# Nanobody variants against an Enterobacterales lysozyme

Target lysozyme: VPVYEKAVRNKTLVPLTQQEFDALVSFAYNPGGRLNNVAAFINQSKISDAMTEIKRAITSGGKVMKGLINRRNYEVELYLNGNYR

Starting nanobody: ELQLVESGGGLVQAGGSLTVSCAASGFTISDYNMGWSRQAPGKERELVAGILQDGGTFYADTVKGRFTISRDNAKNTLYLQMNSLKPEDTAMYYCARYDRDPDDPSYITVYWGQGTQVTVSG

Folding the sequences together gives this model.
């Protein structure tokens, strides 16, 4: 959906490869309130911190969700290594 | 026509404060991601602070806690308040507007102002 692509475009100031863009768009669907923090790290070239922040978005209603853990691992792998699964 | 005009630079002693301004024309600054970068002689230009369309801000580690980016939408002007200045903050300071290509996320055009010199003497 274009709304999440627009959110990523509007919050990032640096060039993104297609794999990096796609990973952030996937994260933007359900960021647990962390998209601004992730984008800020990326804008400052703090990529390791950005990936850590992504991996912290694993709760729903205060409970750790295994599906979110799996999704965040996928998003980090996609961003860093281009592994489309 | 798009213009970015920085002003407010000058000579200041270490520990002092200074505010630089960027007057924008030809567009509305709140519609774009905006930023301040600086370039010292012999060094690469570095992003110092940014302010996003939604008002979110971020800062380089070297200035965090000392510099504040803000905008006045009524005056269409971007500001950088610089406190606790150090000799290493000496640089030409540039205002920037960031345009991401809607079809290619790897392509960003940056529109720069002409810069304003900040010199911090020890």
């Amino acid at each position: 959906v274009p709304v999440y692509e627009k959110a990523v475009r509007n919050k990032t100031l640096v060039p993104l490869t297609q794999q990096e863009f796609d990973a952030l768009v996937s994260f933007a669907y359900n960021p647990g309130g962390r998209l601004n923090n992730v984008a800020a790290f990326i804008n400052q070239s703090k990529i390791s911190d950005a990936m850590t922040e992504i991996k912290r978005a694993i709760t729903s209603g205060g409970k750790v969700m295994k599906g979110l853990i799996n999704r965040r691992n996928y998003e980090v792998e996609l961003y860093l290594n281009g592994n489309y699964r | 026509e798009l213009q970015l005009v920085e002003s407010g630079g000058g000579l200041v002693q270490a520990g002092g404060s200074l505010t630089v301004s960027c007057a924008a024309s030809g567009f509305t600054i709140s519609d774009y991601n905006m930023g301040w970068s600086r370039q010292a002689p012999g060094k690469e230009r570095e992003l110092v602070a940014g302010i996003l369309q939604d008002g979110g801000t971020f800062y380089a580690d070297t200035v965090k806690g000392r510099f504040t980016i803000s905008r006045d939408n009524a005056k269409n002007t971007l500001y950088l308040q610089m406190n606790s200045l150090k000799p290493e903050d000496t640089a030409m300071y540039y205002c920037a507007r960031y345009d991401r290509d809607p079809d290619d996320p790897s392509y960003i055009t940056v529109y720069w102002g002409q810069g304003t010199q900040v010199t911090v003497s020890g």

All structures and binding outcomes here were computed, and none has been checked by experiment.

## 1. P105I

Binder Pro105 (numbered sequentially along the chain) sat in CDR3, against target Gln18 and Phe21, and shared a backbone hydrogen bond with Leu16. P105I was predicted to strengthen binding and became the current lead.

Isoleucine kept that bond and rested against target Arg9, Leu16 and Phe21. Its branched hydrocarbon probably filled this patch better than the compact proline ring.

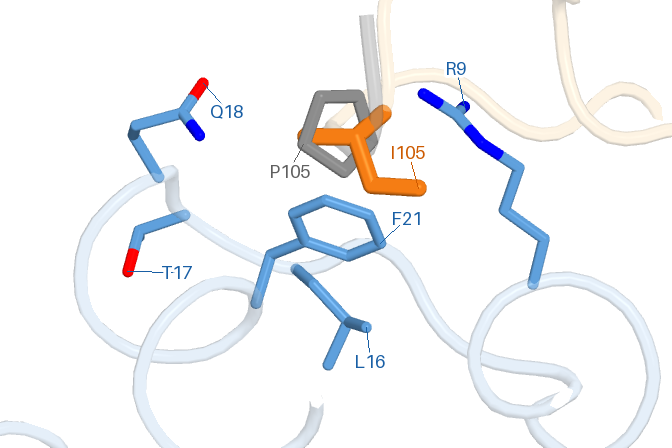
P105I near target Arg9, Leu16 and Phe21, with the old side chain gray, the new one orange and target residues blue. Only one of the repeated predictions is pictured each time, with dashes for its possible hydrogen bonds; the text counts only contacts that most of the models share.

## 2. L52Y

In the binder's CDR2, Leu52 lay against target Lys11. Per the model, L52Y impaired recognition of the target, and it was not kept.

Tyrosine contacted target Lys11 and Leu13 and hydrogen-bonded to Asn43 and the Lys11 backbone. However, binder Ile105 lost its backbone bond to target Leu16, so fitting the larger ring may have come at a cost to CDR3.

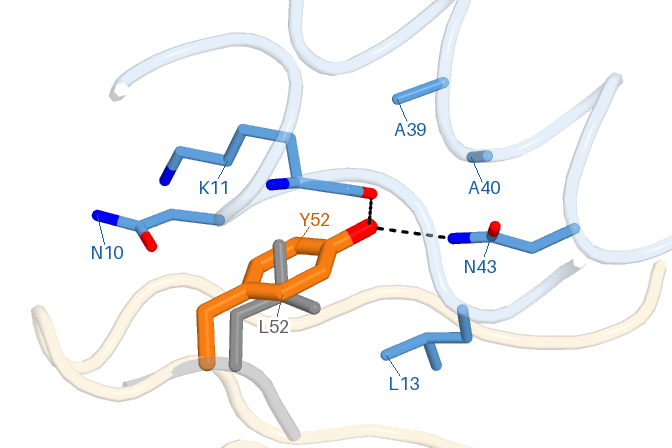
L52Y beside target Lys11, Leu13 and Asn43.

## 3. N33D+Y59R+Y98L

Binder Asn33, in CDR1, hydrogen-bonded to the target's Asn10 backbone and, like Tyr98 in CDR3, leaned on target Leu13. Binder Tyr59 only grazed target Gln44. Introduced into the current lead, N33D+Y59R+Y98L was a major setback for predicted binding.

The variant could not be placed reliably, leaving no contacts to interpret. Disturbed packing around Leu13 is plausible, but no single edit can be blamed.

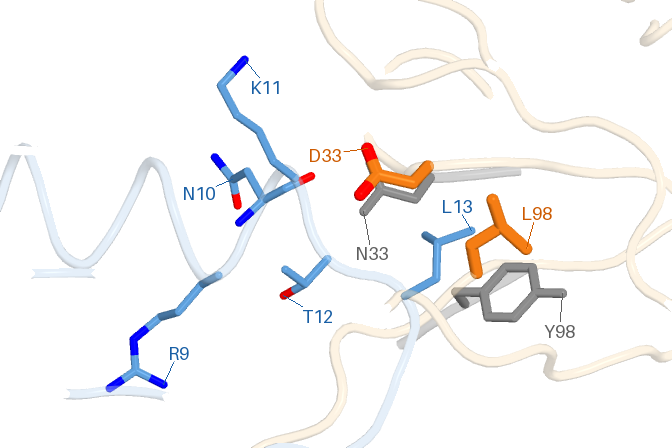
N33D and Y98L near target Asn10 and Leu13, with the variant overlaid on the earlier pose.

## 4. Y32H+R100Q

Binder Tyr32, in CDR1, had no persistent target contact. Arg100, in CDR3, lay along target Arg9 and hydrogen-bonded to the Thr12 side chain and the backbone of Arg9, Thr12 and Val14. Y32H+R100Q greatly weakened modelled binding.

No dependable binding geometry emerged. I suspect the loss of arginine, whose reach and hydrogen-bond donors glutamine cannot match, although this pair did not isolate it.

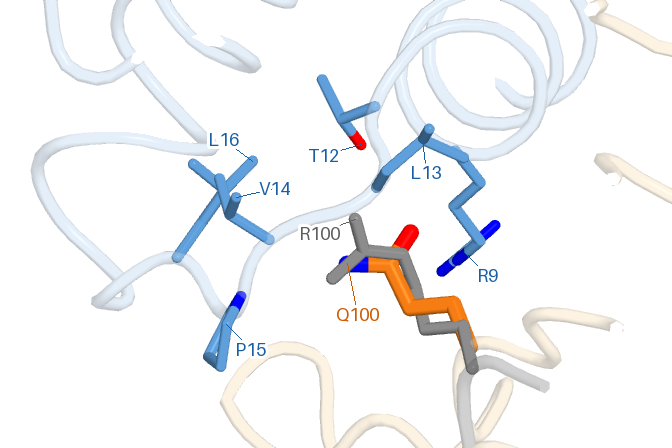
R100Q alongside target Arg9, Thr12 and Val14.

## 5. R100N

This edit changed only binder Arg100, with its network spanning target Arg9, Thr12 and Val14. According to the model, R100N impaired recognition.

Asparagine still touched Arg9 and bonded to its backbone, but no longer reached Thr12 or Val14. A new backbone bond from binder Asp101 to target Arg9 did not compensate. This loop seems to need a long donor to span its exposed carbonyls.

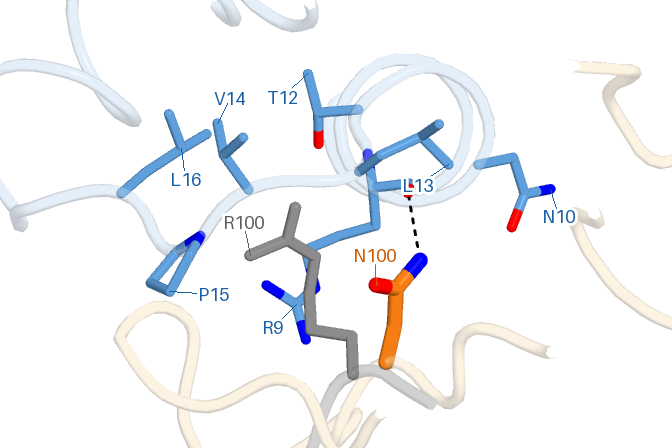
R100N with target Arg9, Thr12 and Val14.

## 6. S106F

Binder Ser106, in CDR3, paired its backbone with that of target Leu16. In the current lead, S106F was a setback for computed binding.

Phenylalanine spread over target Leu16, Thr17 and Gln18, and the backbone bond disappeared. A bulky ring here probably kept the loop from seating closely, despite the added surface contact.

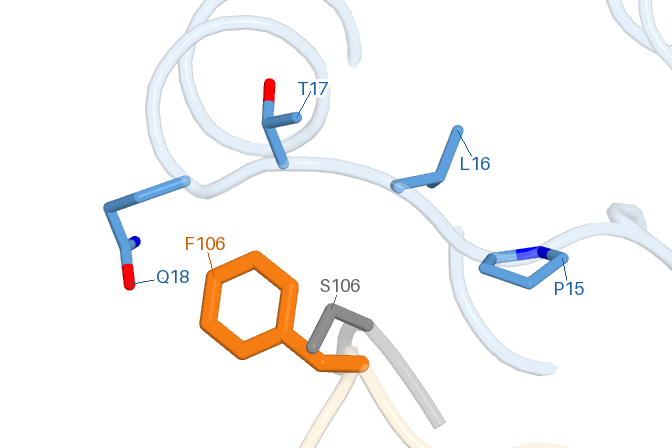
S106F against target Leu16, Thr17 and Gln18.

## 7. F58W

The binder's CDR2 Phe58 bridged target Leu13 and the helix bearing Ala40, Asn43 and Gln44. F58W was predicted to weaken binding severely.

The model found no trustworthy arrangement for the complex. The space between loop and helix may accommodate a phenyl ring but be too tight for an indole.

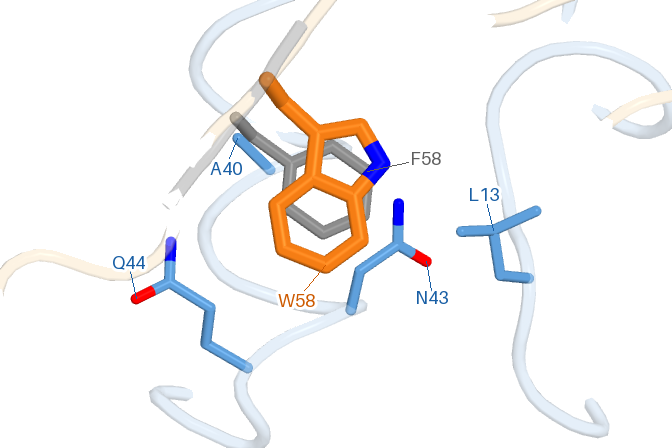
F58W near target Leu13, Ala40, Asn43 and Gln44.

## 8. L52Y+Y107K+I108V

Binder Leu52 touched target Lys11. In CDR3, Tyr107 had no stable contact, while Ile108 covered target Leu13, Val14 and Pro15. Per the model, L52Y+Y107K+I108V enhanced recognition, and all three edits passed into the current lead.

Tyr52 contacted target Asn10 and Lys11 and again bonded to Asn43 and the Lys11 backbone, this time without costing binder Ile105 its backbone bond. Val108 retained isoleucine's partners, and Lys107 stayed unengaged. Since L52Y alone had fared worse, the CDR3 edits mattered, perhaps because the smaller valine let both loops settle together.

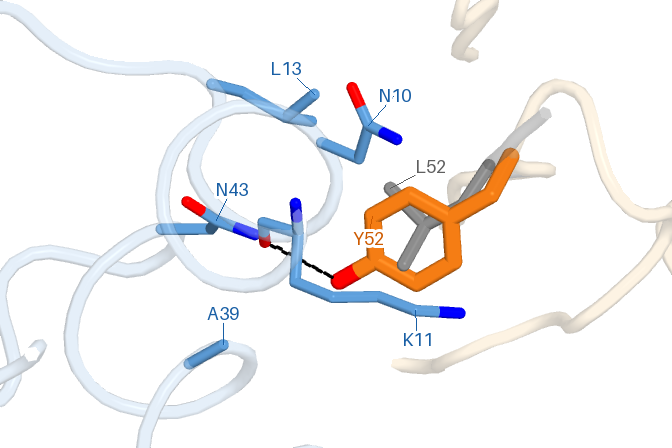
L52Y among target Asn10, Lys11, Leu13 and Asn43.

## 9. I105P+S106N

Binder Ile105 contacted target Arg9, Leu16 and Phe21, and both it and Ser106 bonded to the Leu16 backbone. Introduced together, I105P+S106N set predicted binding back.

The backbone bonds survived and Asn106 touched Leu16, but proline's packing shifted to target Gln18 and Phe21, and binder Val108 left target Leu13. This fits a preference for isoleucine at 105, though S106N may have contributed.

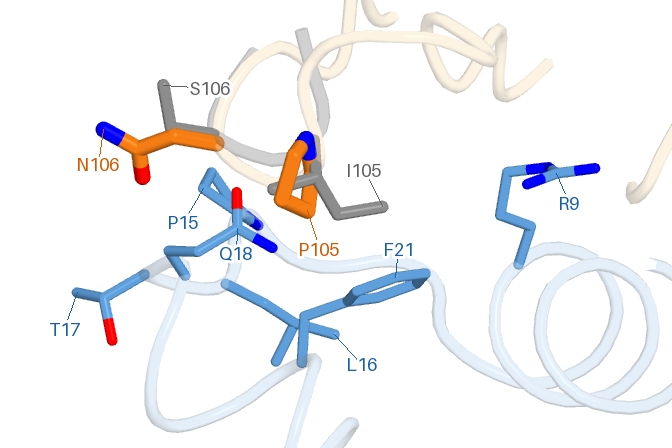
I105P+S106N beside target Arg9, Leu16, Gln18 and Phe21.

## 10. N33D+Y52I+D54E

Binder Asn33 engaged target Asn10 and Leu13, and binder Tyr52 engaged Asn10, Lys11 and Asn43. Asp54, in CDR2, formed a salt bridge with that same lysine. N33D+Y52I+D54E sharply weakened computed binding.

The binder's placement became uncertain, so the cause is unresolved. Each edit carried a chemical risk: aspartate lacks asparagine's donor, isoleucine lacks tyrosine's hydroxyl, and glutamate moves the charge farther out.

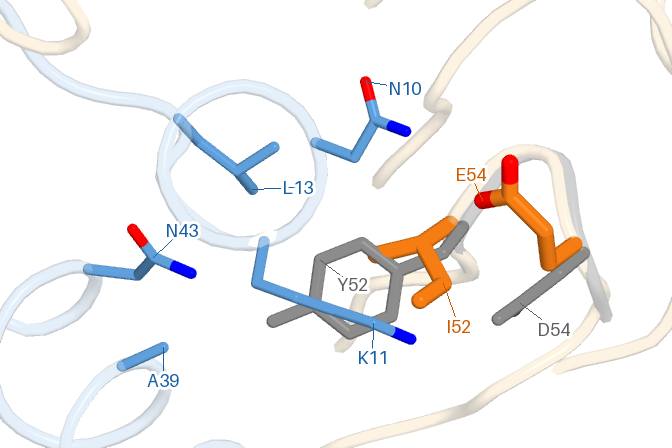
Y52I and D54E near target Asn10, Lys11 and Asn43, with the variant superposed on the earlier pose.

## 11. Q53N+V108I

Binder Gln53, in CDR2, made no lasting contact, while Val108 lay over target Leu13, Val14 and Pro15. In the model, Q53N+V108I impaired recognition.

Asn53 just brushed target Asn10, and Ile108 kept Leu13 and Val14 but lost Pro15. The extra methyl group may fit poorly once the binder carries Tyr52, though the edits were not separated.

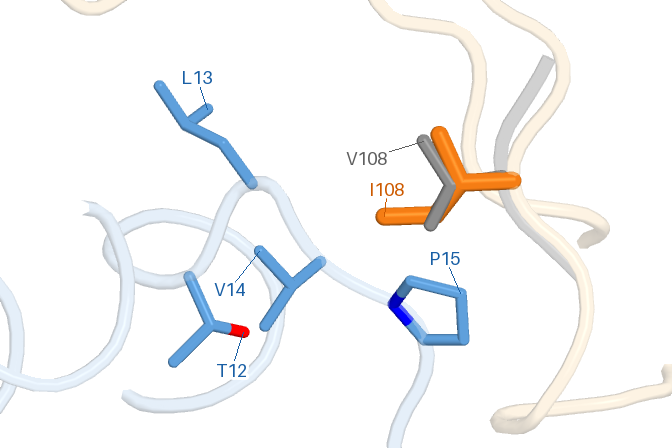
V108I by target Leu13, Val14 and Pro15.

## 12. Y52L+R100N+I105P

Binder Tyr52 bonded to target Lys11 and Asn43, Arg100 to target Thr12 and Val14, and Ile105 nestled against target Arg9, Leu16 and Phe21. For the current lead, Y52L+R100N+I105P was a setback in predicted binding.

Leu52 merely touched Lys11, Asn100 bonded to the Arg9 and Thr12 backbone but missed Val14, and Pro105 kept Phe21 and its Leu16 bond. Losses at several sites probably added up.

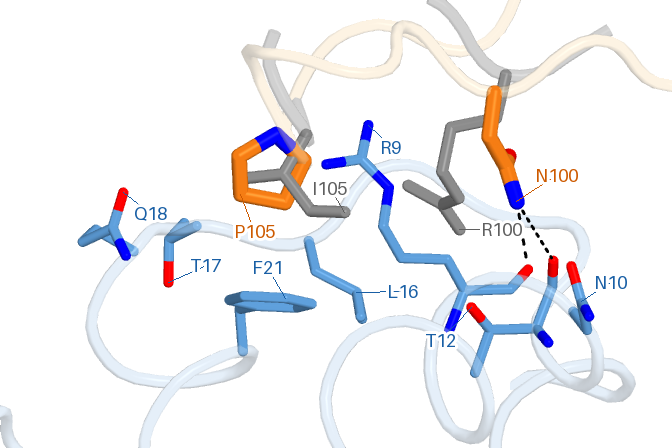
I105P and R100N with target Arg9, Thr12, Leu16 and Phe21.

## 13. Q53N+G56I

Neither Gln53 nor Gly56, both in the binder's CDR2, touched the target consistently. Q53N+G56I was predicted to strengthen binding, and this variant became the current lead.

Asn53 remained unengaged, and Ile56 only skimmed target Lys11 and Asn36. Binder Tyr52 gained contact with target Leu13, while Ser106 lost its backbone bond to target Leu16. These contacts do not readily explain the gain, although replacing glycine may have steadied the loop.

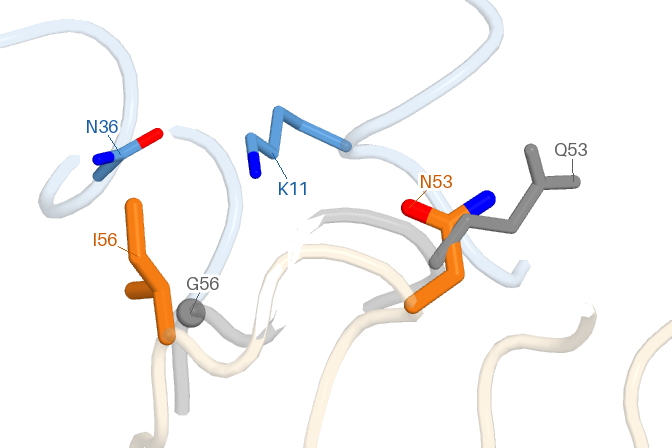
Q53N+G56I near target Lys11 and Asn36.

## 14. Y59I+S106Y

Binder Tyr59 grazed target Gln44, and Ser106 now only brushed target Pro15 and Leu16. Per the model, Y59I+S106Y badly impaired recognition.

Ile59 remained peripheral. Tyr106 pressed onto target Leu16, Gln18 and Phe21, and neighbouring Ile105 lost its backbone bond. Binder Asp61 gained a backbone bond to target Gln44 but approached the like-charged Asp49. As with S106F, aromatic bulk may have unseated CDR3, though Y59I could share responsibility.

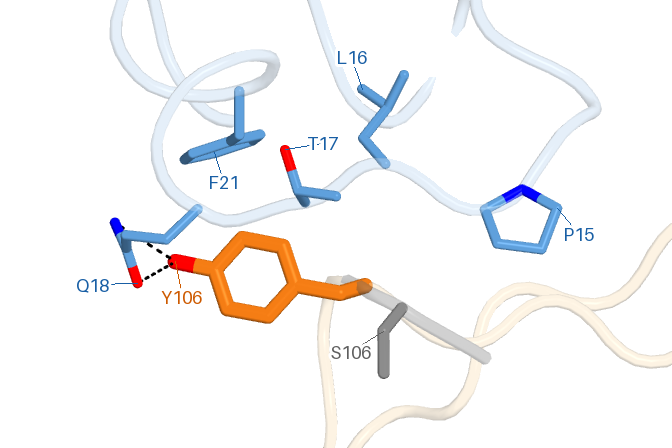
S106Y against target Leu16, Gln18 and Phe21.

## 15. F58Y+R100W+I105M

Binder Phe58 contacted target Leu13, Ala40 and Asn43, Arg100 held target Arg9, Thr12 and Val14, and Ile105 engaged target Leu16, Gln18 and Phe21. Introduced into this binder, F58Y+R100W+I105M was a large setback for expected binding.

No convincing complex resulted. Tryptophan is unlikely to reproduce arginine's hydrogen bonding, but the other edits also altered well-packed positions.

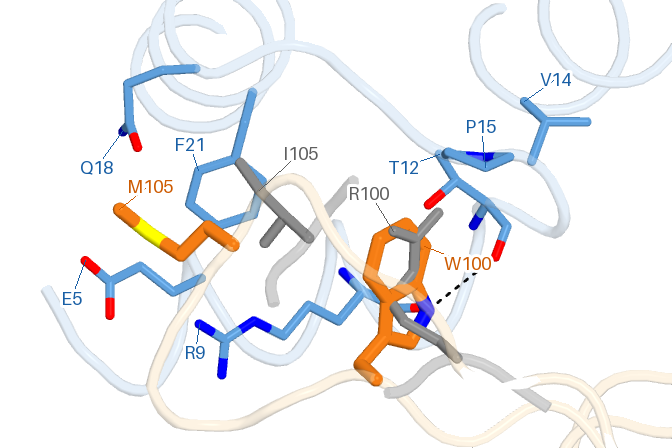
R100W and I105M near target Arg9, Thr12, Val14, Gln18 and Phe21.

## 16. D54W

Binder Asp54 paired its carboxylate with target Lys11. D54W greatly weakened predicted binding.

Tryptophan lay against target Asn10 and Lys11, but the salt bridge was gone and binder Tyr52 lost contact with target Leu13. Aromatic packing was apparently a poor substitute for the charge pair.

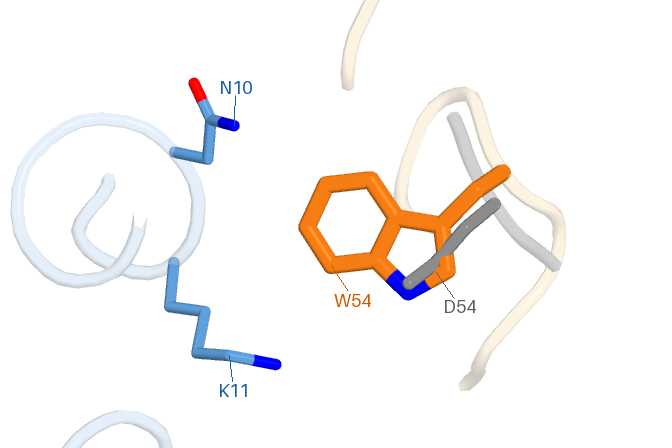
D54W beside target Asn10 and Lys11.

## 17. D54N

This edit replaced binder Asp54, the salt-bridge partner of target Lys11, with a neutral residue of nearly identical shape. By the model's account, D54N severely impaired recognition.

Asn54 made no sustained target contact. With size essentially unchanged, the missing negative charge is the likeliest explanation, here and for D54W.

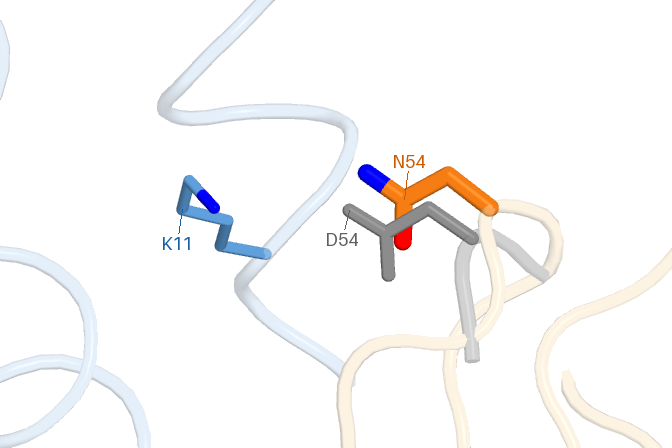
D54N next to target Lys11.

## 18. N33T+F58S

Binder Asn33 and Phe58 both touched target Leu13, the former also bonding to the Asn10 backbone and the latter reaching Ala40 and Asn43. In the current lead, N33T+F58S was a major setback for modelled binding.

The binding orientation was poorly defined. Serine removes the ring and threonine may fall short of the backbone, but their separate costs are unknown.

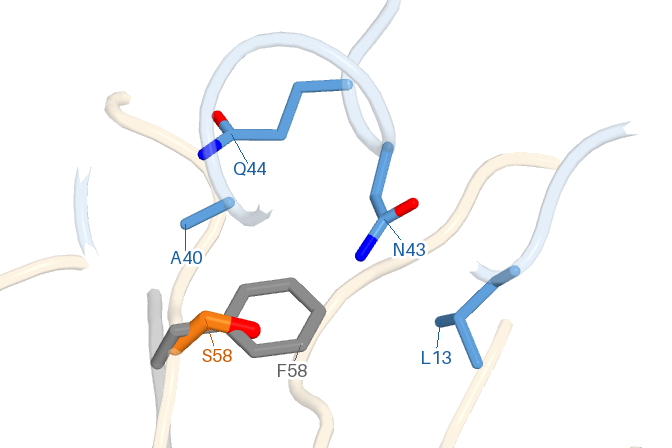
F58S with target Leu13, Ala40, Asn43 and Gln44.

## What this target wants from a binder

Variant 13 was the best overall, with a confidently modelled interface and far better predicted binding than the start. It carried L52Y+Q53N+G56I+P105I+Y107K+I108V.

Final nanobody: ELQLVESGGGLVQAGGSLTVSCAASGFTISDYNMGWSRQAPGKERELVAGIYNDGITFYADTVKGRFTISRDNAKNTLYLQMNSLKPEDTAMYYCARYDRDPDDISKVTVYWGQGTQVTVSG

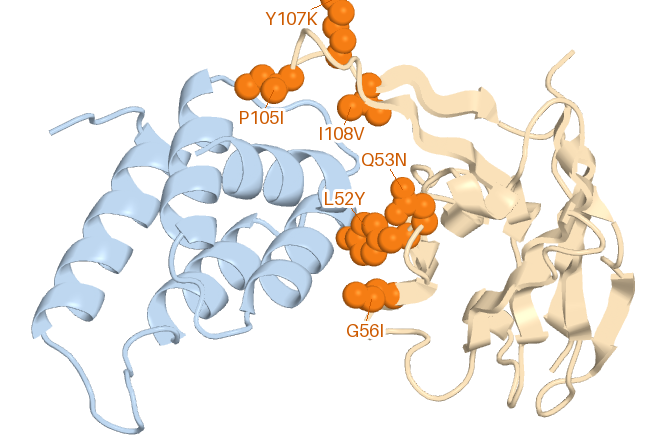
The final complex, with the target pale blue, the binder pale orange and side chains that differ from the start as orange spheres.

The predictions favor a binder that grips the target's Arg9 to Leu16 stretch through both backbone and side chains. The clearest polar needs are arginine at binder position 100, long enough to bond along that backbone, and negatively charged aspartate at 54, facing target Lys11.

Around target Leu13, they favor close packing by binder Asn33, Phe58 and Tyr98, although positions 33 and 98 were only changed in combinations. Isoleucine is preferred to proline at 105, beside target Phe21. Tyrosine at 52 links target Lys11 and Asn43, but was favored only alongside Lys107 and Val108. Asn53 and Ile56 helped as a pair, for unclear reasons.

The predictions argue against neutralizing binder position 54, shortening 100, enlarging 58 to tryptophan, or putting an aromatic ring at 106. In these models, extra contact from a larger side chain did not pay when it displaced the salt bridge or the backbone bond between binder Ile105 and target Leu16.